# Fitting a helical minibinder to a macro domain

A protein surface that mixes greasy side chains with exposed backbone poses an awkward chemical problem. A binder has to cover the nonpolar parts while replacing the hydrogen bonds that polar groups would otherwise make with water. Here the surface belongs to a macro domain-containing protein from Pseudomonadota, and the binder is a 65-residue miniprotein.

Target sequence: MSTPEIIFVFGSNVNGFHAGGAARYALDHYGAIWGAGYGLQGNAYAIPTMDHEMQTLSVDAIADHVAEFISFARERQQMSFLVTAIGCGIAGHDPADIGPLFAGVPENVFLSGKLTAALR

Starting binder: MKDEIEKLMKNPKKFRKFAELFLDLVYQLKPDNSMSPEEFDAEMEERYKVLEKKAKRVAKEILSE

Backbone model:
């Protein structure tokens, strides 16, 4: 029993209105759940980056959600988490501000090239 | 592209390289500010086809290394 479960990690709004970008892709292909703005859903994981009014969360607020994600991932080494550049699409943050939030992630977390480049 | 991903997962370095490139392709799905909502919805199917084609090509190239 050795096939890792792939989890697509995307940036969400807290209402779970997965209407575009990576969130729409997660809805269509990874079983993300319309109306669910947080956490594991199907083969996807939502990290909130926008609030109930579709306003961008601060980097500090996103950092709290990222820390929760990292804790979740550490406990689930059987899963492989593929992390999009959350907060950098519709939410509009610079990858240089988001990438450092992922410093020290476990080996089962796979970052986009945009986030990896920002960690240097 | 299930077969390619299964092969890639047998080699952690290749899988990590694939994941980085694939996830950068997904970033390109973000809305274009010049599109109306109706134009964007109509294009999503084509954008998914382009994404999957590019991702499969990337996977095959990495497997051949």
């Amino acid at each position: 029993m050795s096939t890792p479960e792939i989890i697509f990690v995307f940036g969400s709004n807290v209402n779970g209105f997965h209407a575009g970008g990576a969130a729409r892709y997660a809805l269509d292909h990874y079983g993300a759940i319309w109306g669910a703005g947080y956490g594991l859903q199907g083969n996807a994981y939502a990290i909130p980056t926008m609030d109930h009014e579709m306003q961008t969360l601060s980097v500090d607020a996103i950092a709290d959600h990222v820390a929760e994600f990292i804790s979740f991932a550490r406990e689930r080494q059987q899963m492989s988490f593929l992390v999009t550049a959350i907060g950098c699409g519709i939410a509009g943050h610079d990858p240089a501000d988001i990438g450092p939030l992922f410093a020290g992630v476990p080996e089962n977390v796979f970052l986009s090239g945009k986030l990896t480049a920002a960690l240097r | 592209m299930k077969d390619e991903i299964e092969k890639l997962m047998k080699n952690p370095k290749k899988f990590r390289k694939f994941a980085e490139l694939f996830l950068d392709l997904v970033y390109q799905l973000k809305p274009d500010n010049s599109m109306s909502p109706e134009e964007f919805d109509a294009e999503m199917e084509e954008r998914y086809k382009v994404l999957e084609k590019k991702a499969k090509r990337v996977a095959k190239e990495i497997l051949s290394e």

The binder's second helix lies across a patch of target strands that includes F8, L82 and F110. Its third helix meets a target helix bearing R24, Y25, D28 and H29, and its first reaches the target's N-terminus.

All structures here are computer models, and every binding effect is predicted from them rather than measured. Each candidate adds a few replacements, always in the binder, to the running best and is compared with it.

## F15Y/L29A/Y48F

Binder F15 rests on target I6, L82 and F110, and binder L29 on target G21 and Y25. Binder Y48 lies along target Y25, D28 and H29, hydrogen-bonding to D28.

The candidate underperforms the starting design in silico. Y15 bonds to target S80 but leaves I6 and L82, A29 makes no steady contact, and F48 lacks the hydroxyl that reached D28. Any of these losses could be responsible.

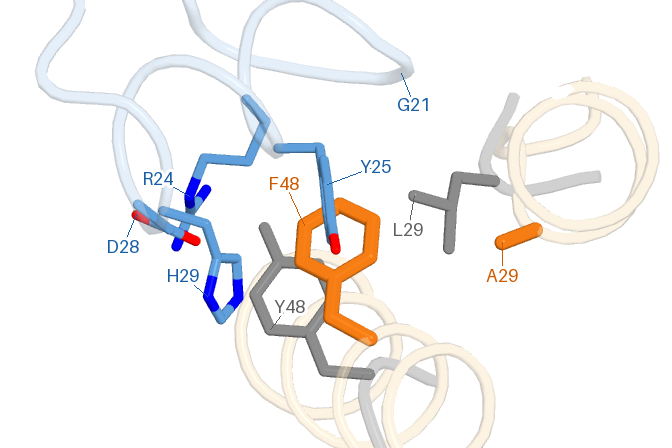
Y48F and L29A near target G21, R24, Y25, D28 and H29, with old side chains in gray, new ones in orange and target residues in blue. In every panel, a dashed line is a polar contact in that particular model; the text goes by what most predictions agree on, which may be fewer bonds.

## M9A/E20K

Binder M9 touches target P4 and I6. Binder E20 sits against target S112 and forms a backbone-to-backbone hydrogen bond with G113.

This pair is expected to enhance affinity and becomes the running best. A9 keeps the P4 contact, while K20 retains the backbone bond and lies across target S112, G113 and T116. Lysine's long hydrocarbon stem may suit this stretch, though the gain cannot be assigned to either replacement alone.

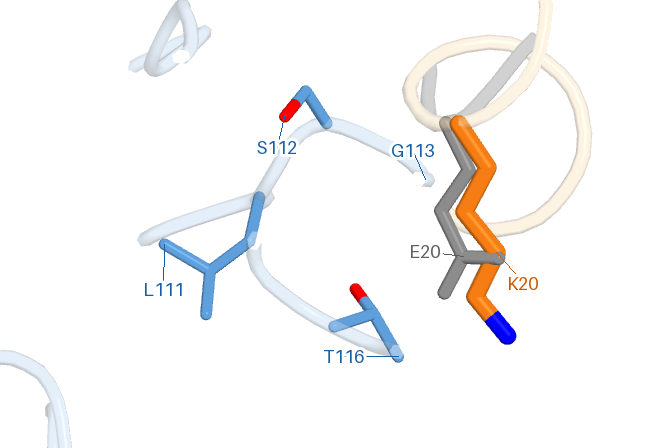
E20K beside target L111, S112, G113 and T116.

## K20Q/L29Y

Binder K20 covers target S112, G113 and T116, and binder L29 touches target G21 and Y25.

The replacements are predicted to be deleterious. Q20 reproduces lysine's contacts, but Y29 loses target Y25, and binder Y27 no longer bonds to the backbone of target C88. The bulkier ring at 29 may fit less well than leucine.

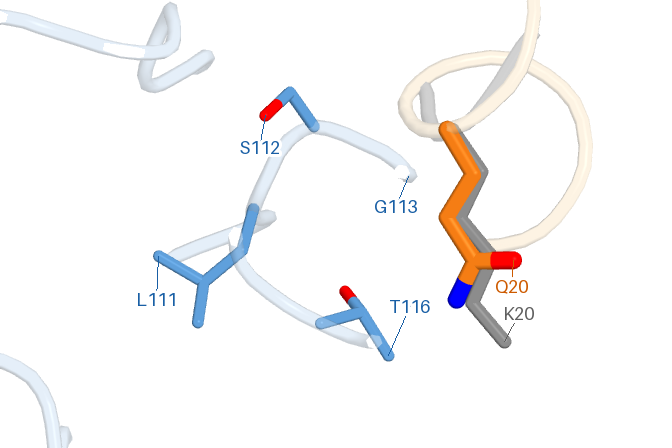
K20Q beside target L111, S112, G113 and T116.

## M44Q/Y48E/E52D

In the third helix, M44 leans on target R24, Y48 hydrogen-bonds to target D28 and the R24 backbone, and E52 bonds to target Y25.

The candidate outperforms the running best in silico and takes its place. Q44 adds contact with target G20 and a bond to the G21 backbone, something methionine cannot readily offer. E48 bonds to target H29, and D52 keeps the Y25 bond. The new polar links plausibly outweigh placing E48 near the similarly charged D28.

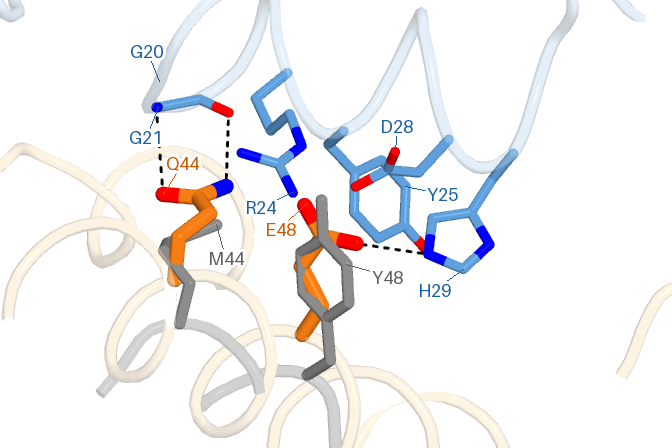
Y48E and M44Q with target G20, G21, R24, Y25, D28 and H29.

## R16P/L23M/Y27R

Binder R16 bonds to the backbone of target E107 and V109 and lies on F110. Binder L23 nestles among target F8, L82, V83, T84 and S112, while binder Y27 touches target C88 and K114.

This set is expected to reduce affinity sharply. M23 keeps leucine's partners, but P16 gives up the backbone bonds and may strain its helix. R27 loses C88 and brings a positive charge close to target K114, another likely cost.

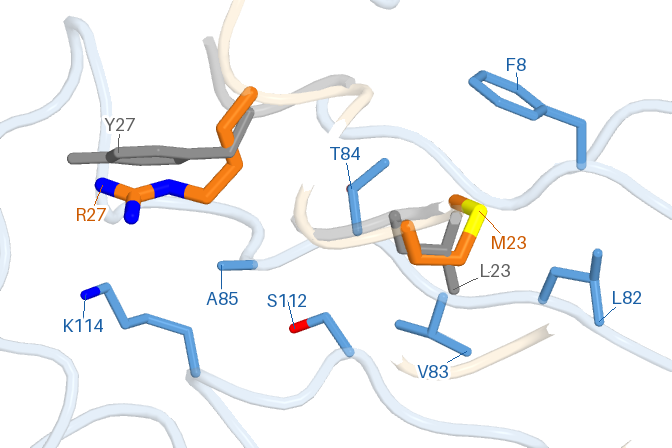
L23M and Y27R among target F8, L82, V83, T84, A85, S112 and K114.

## K20E/E48Y/D52E

These replacements restore starting residues. Binder K20 lies along target S112, G113 and T116, while binder E48 and D52 bond to target H29 and Y25, respectively.

In silico, the candidate underperforms by a wide margin. E20 and E52 keep their predecessors' contacts, and Y48 engages target R24, Y25, D28 and H29. However, binder Q44 loses its hold on target G20, G21 and R24, which suggests that tyrosine at 48 competes with it.

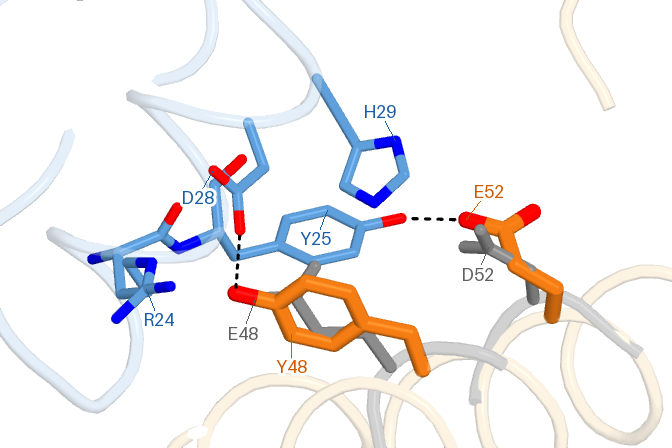
E48Y and D52E facing target R24, Y25, D28 and H29.

## R16K/K30I/E48I

Binder R16 bonds to the target backbone at E107 and V109. Binder K30 touches target G89, and binder E48 meets target Y25, D28 and H29.

The combination is predicted to be strongly deleterious. I30 shifts to target G21 and Y25, and I48 touches only Y25. K16 keeps the charge but loses the backbone bonds, and binder K20 loses its bond to target G113. Arginine's broad, hydrogen-donating guanidinium group may matter more than charge alone.

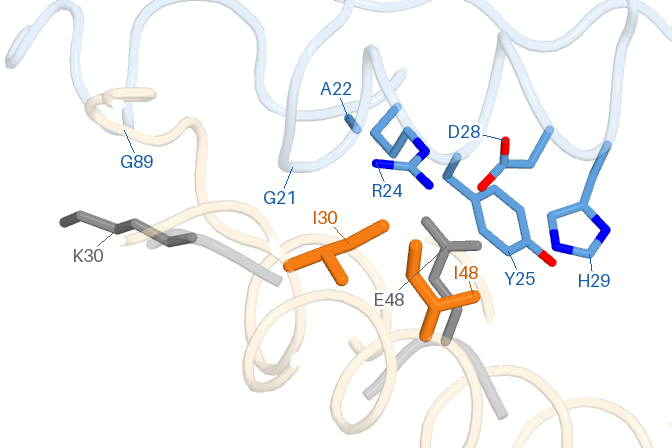
E48I and K30I near target G21, R24, Y25, D28, H29 and G89.

## R16M/F40Q

Besides its backbone bonds, binder R16 rests on target F110. Binder F40 sits against target G20.

A large drop in affinity is expected. M16 still touches F110 but cannot donate side-chain hydrogen bonds, and Q40 finds no steady partner. Binder K20 also slips off target G113 and T116, hinting that R16 helps seat the next helical turn.

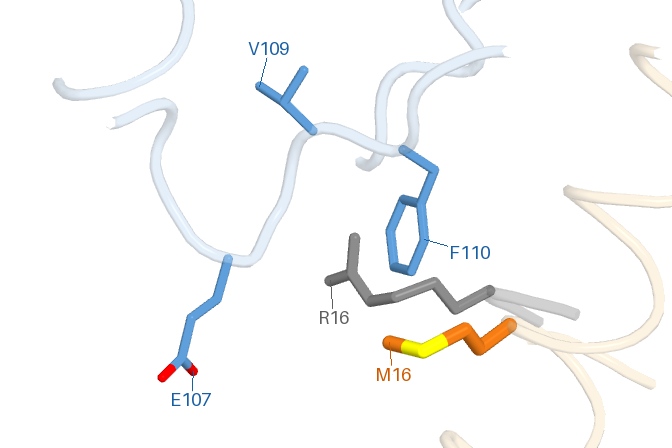
R16M beside target E107, V109 and F110.

## R16W/F40Y/E48Q

Binder R16 links to target E107, V109 and F110. Binder F40 covers target G20, and binder E48 bonds to target H29 while sitting near D28.

This candidate underperforms badly in silico. Y40 gains a bond to the target G21 backbone, and Q48 bonds to D28 and H29 without charge repulsion. Yet W16 keeps only F110, and binder K20 again loses target G113 and T116. The missing arginine is the likeliest cause.

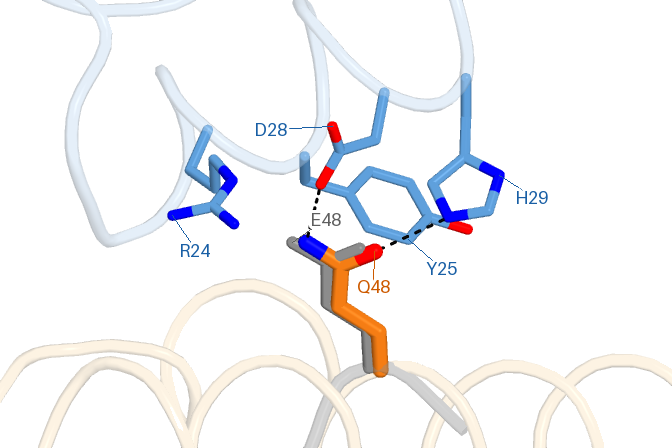
E48Q facing target R24, Y25, D28 and H29.

## F15N/V26M/L29Y

All of these positions make nonpolar contacts: F15 with target I6, L82 and F110, V26 with target F8 and A22, and L29 with target G21 and Y25.

The set is predicted to be highly deleterious. The model cannot place the binder reliably, so there are no new contacts to interpret. Removing a ring while enlarging other interface residues may spoil the fit.

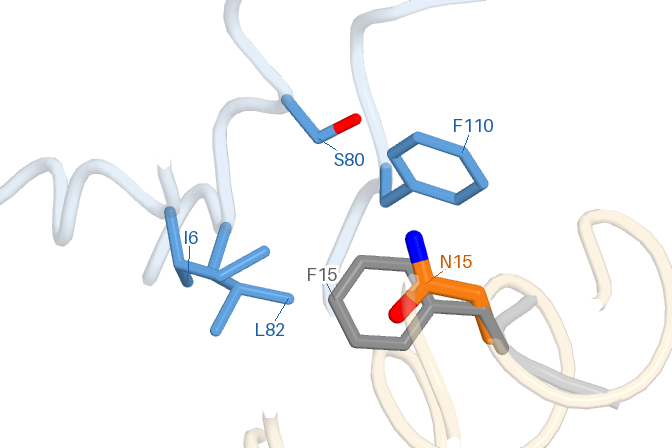
F15N, laid onto the earlier design's pose, near target I6, S80, L82 and F110.

## I5V/F40Y/E48A

Binder I5 touches target I6, binder F40 touches target G20, and binder E48 spans target Y25, D28 and H29.

These replacements are expected to reduce affinity. V5 only grazes I6, and A48 keeps just Y25. Y40 bonds to the target G21 backbone, but binder Q44 loses G20. The shorter side chains probably leave too much surface uncovered.

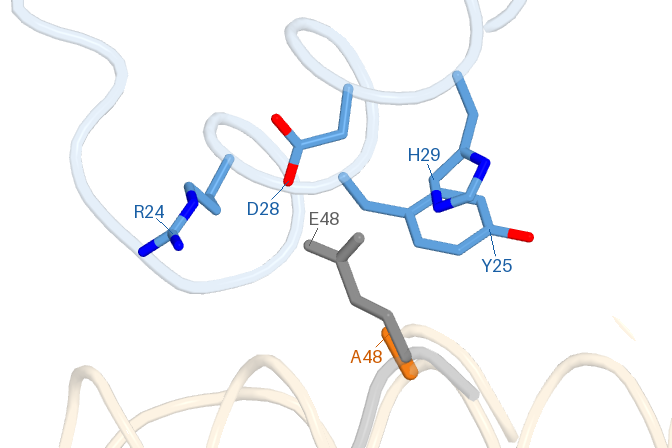
E48A facing target R24, Y25, D28 and H29.

## K10E/F22Y

Binder K10 only brushes target T3, whereas binder F22 sits among target F8, Y25 and L82.

The pair underperforms in silico. E10 remains marginal, and Y22 trades the F8 contact for hydrogen bonds to target Y25 and Y30. The contacts do not show whether that trade or the charge reversal is to blame.

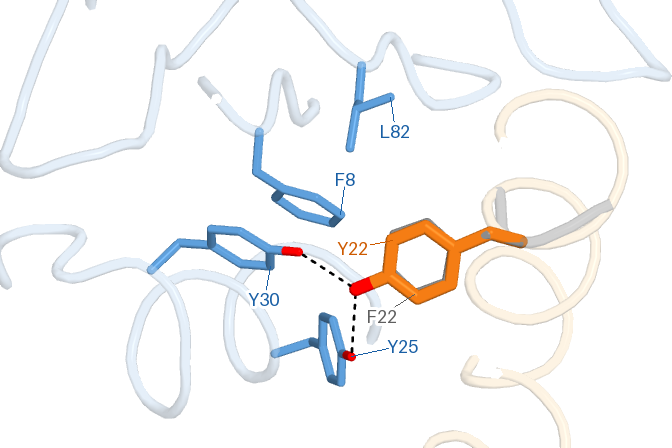
F22Y among target F8, Y25, Y30 and L82.

## L23I/E48F/L51N

Binder L23 fills the patch around target F8, L82 and T84. Binder E48 bonds to target H29, and binder L51 rests on target Y25.

The predicted effect is severely deleterious. I23 leaves that patch and touches only target K114, F48 meets R24 and Y25 but loses H29, and N51 has no steady contact. Isoleucine branches closer to the backbone than leucine, so its shape may be a poor match here.

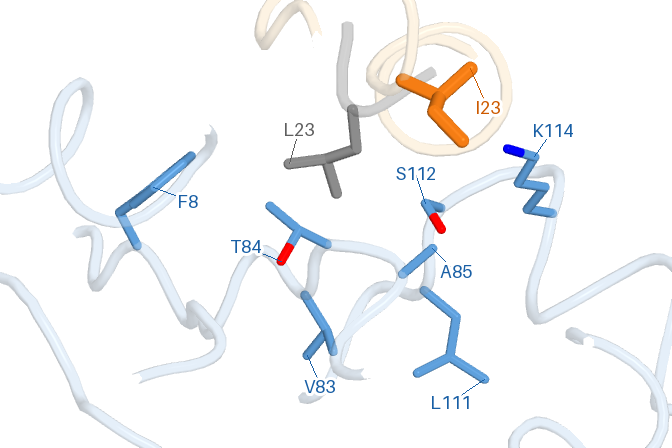
L23I near target F8, V83, T84, S112 and K114.

## F22Y/E45K/E48I

Binder F22 contacts target F8, Y25 and L82. Binder E45 has no steady partner, and binder E48 bonds to target H29 close to the acidic D28.

This candidate is expected to enhance affinity and becomes the running best. Y22 bonds to target Y25 and Y30, I48 lies across target R24, Y25 and H29, and K45 touches R24 despite their like charges. Better packing and relief of the D28 repulsion may explain the gain. F22Y and E48I each appeared in a losing candidate, so their value seems to depend on the accompanying replacements.

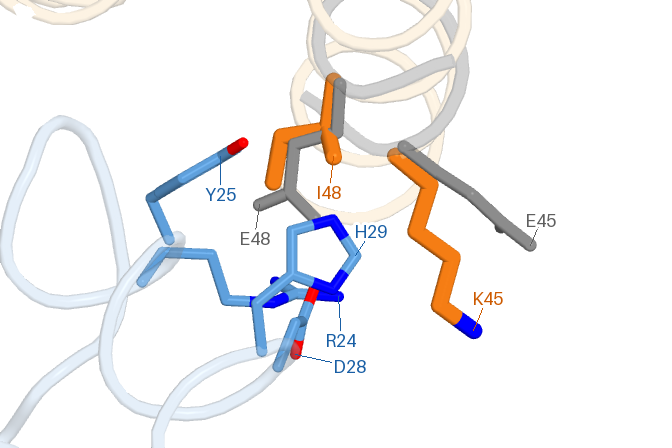
E48I and E45K facing target R24, Y25, D28 and H29.

## P12W/K20S/F40Q

Binder P12 skims target F110, binder K20 stretches over target S112, G113 and T116, and binder F40 now covers target A19 and G20.

The candidate substantially underperforms in silico. W12 settles on F110, but S20 keeps only a bond to the G113 backbone, and Q40 loses steady contact. The added ring apparently cannot offset the packing lost elsewhere.

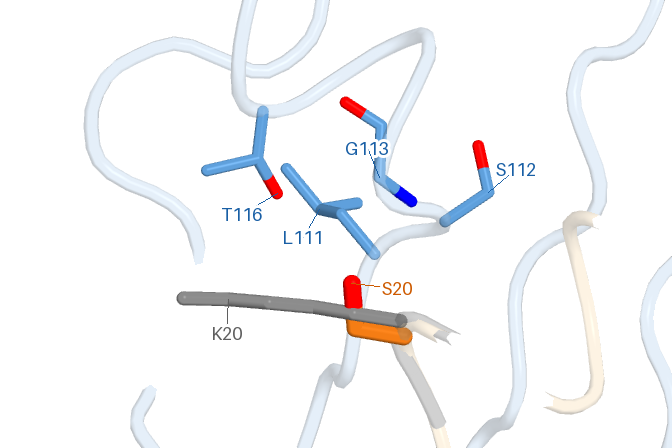
K20S beside target L111, S112, G113 and T116.

## F15S/F40L/L51H

Binder F15 covers target I6, L82 and F110, binder F40 covers target A19 and G20, and binder L51 meets target Y25.

Affinity is expected to fall steeply. H51 keeps Y25, but S15 and L40 hardly reach the target, and binder R16 loses its bond to target V109. Both phenylalanines probably supply a broad nonpolar face that smaller residues cannot match.

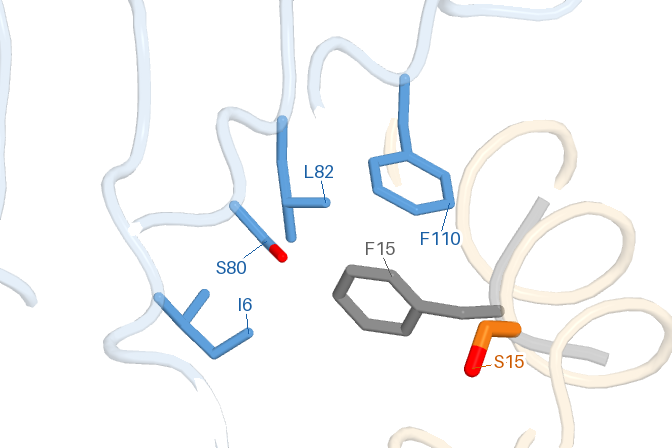
F15S near target I6, S80, L82 and F110.

## I5G/K20Q/I48A

Binder I5 lightly touches target I6 and Y30. Binder K20 lies along target S112, G113 and T116, and binder I48 across target R24, Y25 and H29.

Together the replacements are predicted to be very deleterious. G5 has no steady contact, Q20 keeps only a hydrogen bond to T116, and A48 touches only Y25. Contact thins along all three helices, and glycine may also loosen the first.

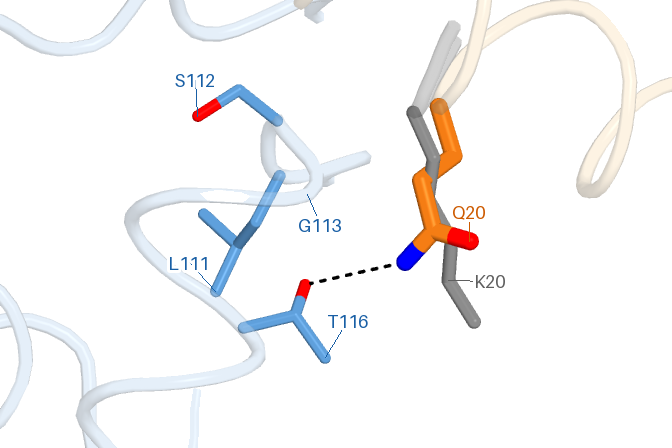
K20Q with target L111, S112, G113 and T116.

## P12V/L23Y

Binder P12 sits at the fringe of target F110, while binder L23 is surrounded by target F8, L82, V83, T84 and S112.

The pair is expected to reduce affinity greatly, and no reliable bound arrangement emerges. Tyrosine may be too large for leucine's site, although the effect of V12 cannot be separated out.

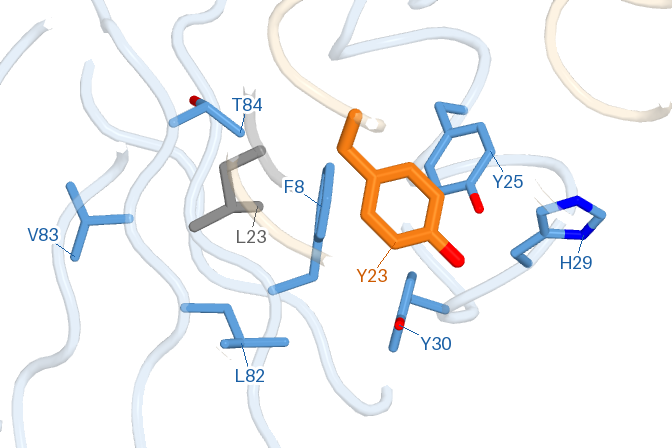
L23Y, laid onto the earlier design's pose, near target F8, Y25, L82, V83 and T84.

## What this target wants from a binder

The best design overall carries M9A/E20K/F22Y/M44Q/E45K/Y48I/E52D. It far outperforms the start in silico, and its interface is modelled with confidence.

Best design: MKDEIEKLAKNPKKFRKFAKLYLDLVYQLKPDNSMSPEEFDAEQKERIKVLDKKAKRVAKEILSE

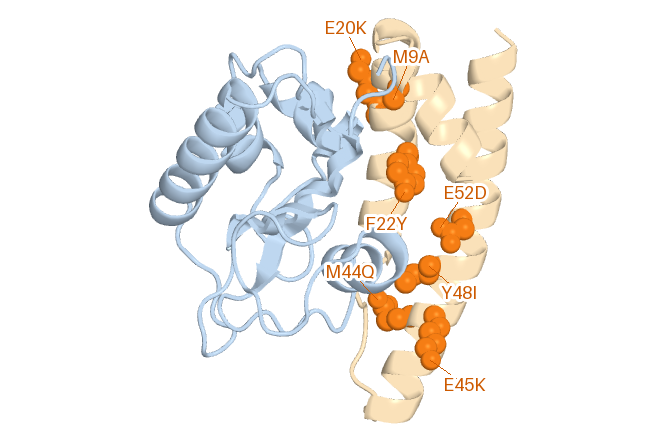
The whole final complex, with the target in pale blue, the binder in pale orange and side chains that differ from the start as orange spheres.

Because replacements came in groups, the lessons for individual positions are inferences. On the binder's second helix, the predictions favor F15 and L23 as nonpolar anchors on the target strands, with V26, Y27 and L29 alongside. They favor arginine at 16 for bonding to the target backbone at E107 and V109, since every candidate without it fares far worse. Lysine is preferred at 20, lying along target S112, G113 and T116. Tyrosine at 22 can bond to target Y25 and Y30, but is favored only in combination with K45 and I48.

On the third helix, the predictions favor phenylalanine at 40 over target A19 and G20, and glutamine at 44 for the G21 backbone. Around target Y25 and H29, they favor a medium-sized residue at 48, isoleucine in the best design, supported by L51 and the hydrogen-bonding D52.

The predictions argue against shrinking F15, K20 or F40, reshaping L23, putting either alanine or an aromatic ring at 48, and placing a positive charge at 27 beside target K114. Extra hydrogen bonds elsewhere do not appear to make up for a lost anchor.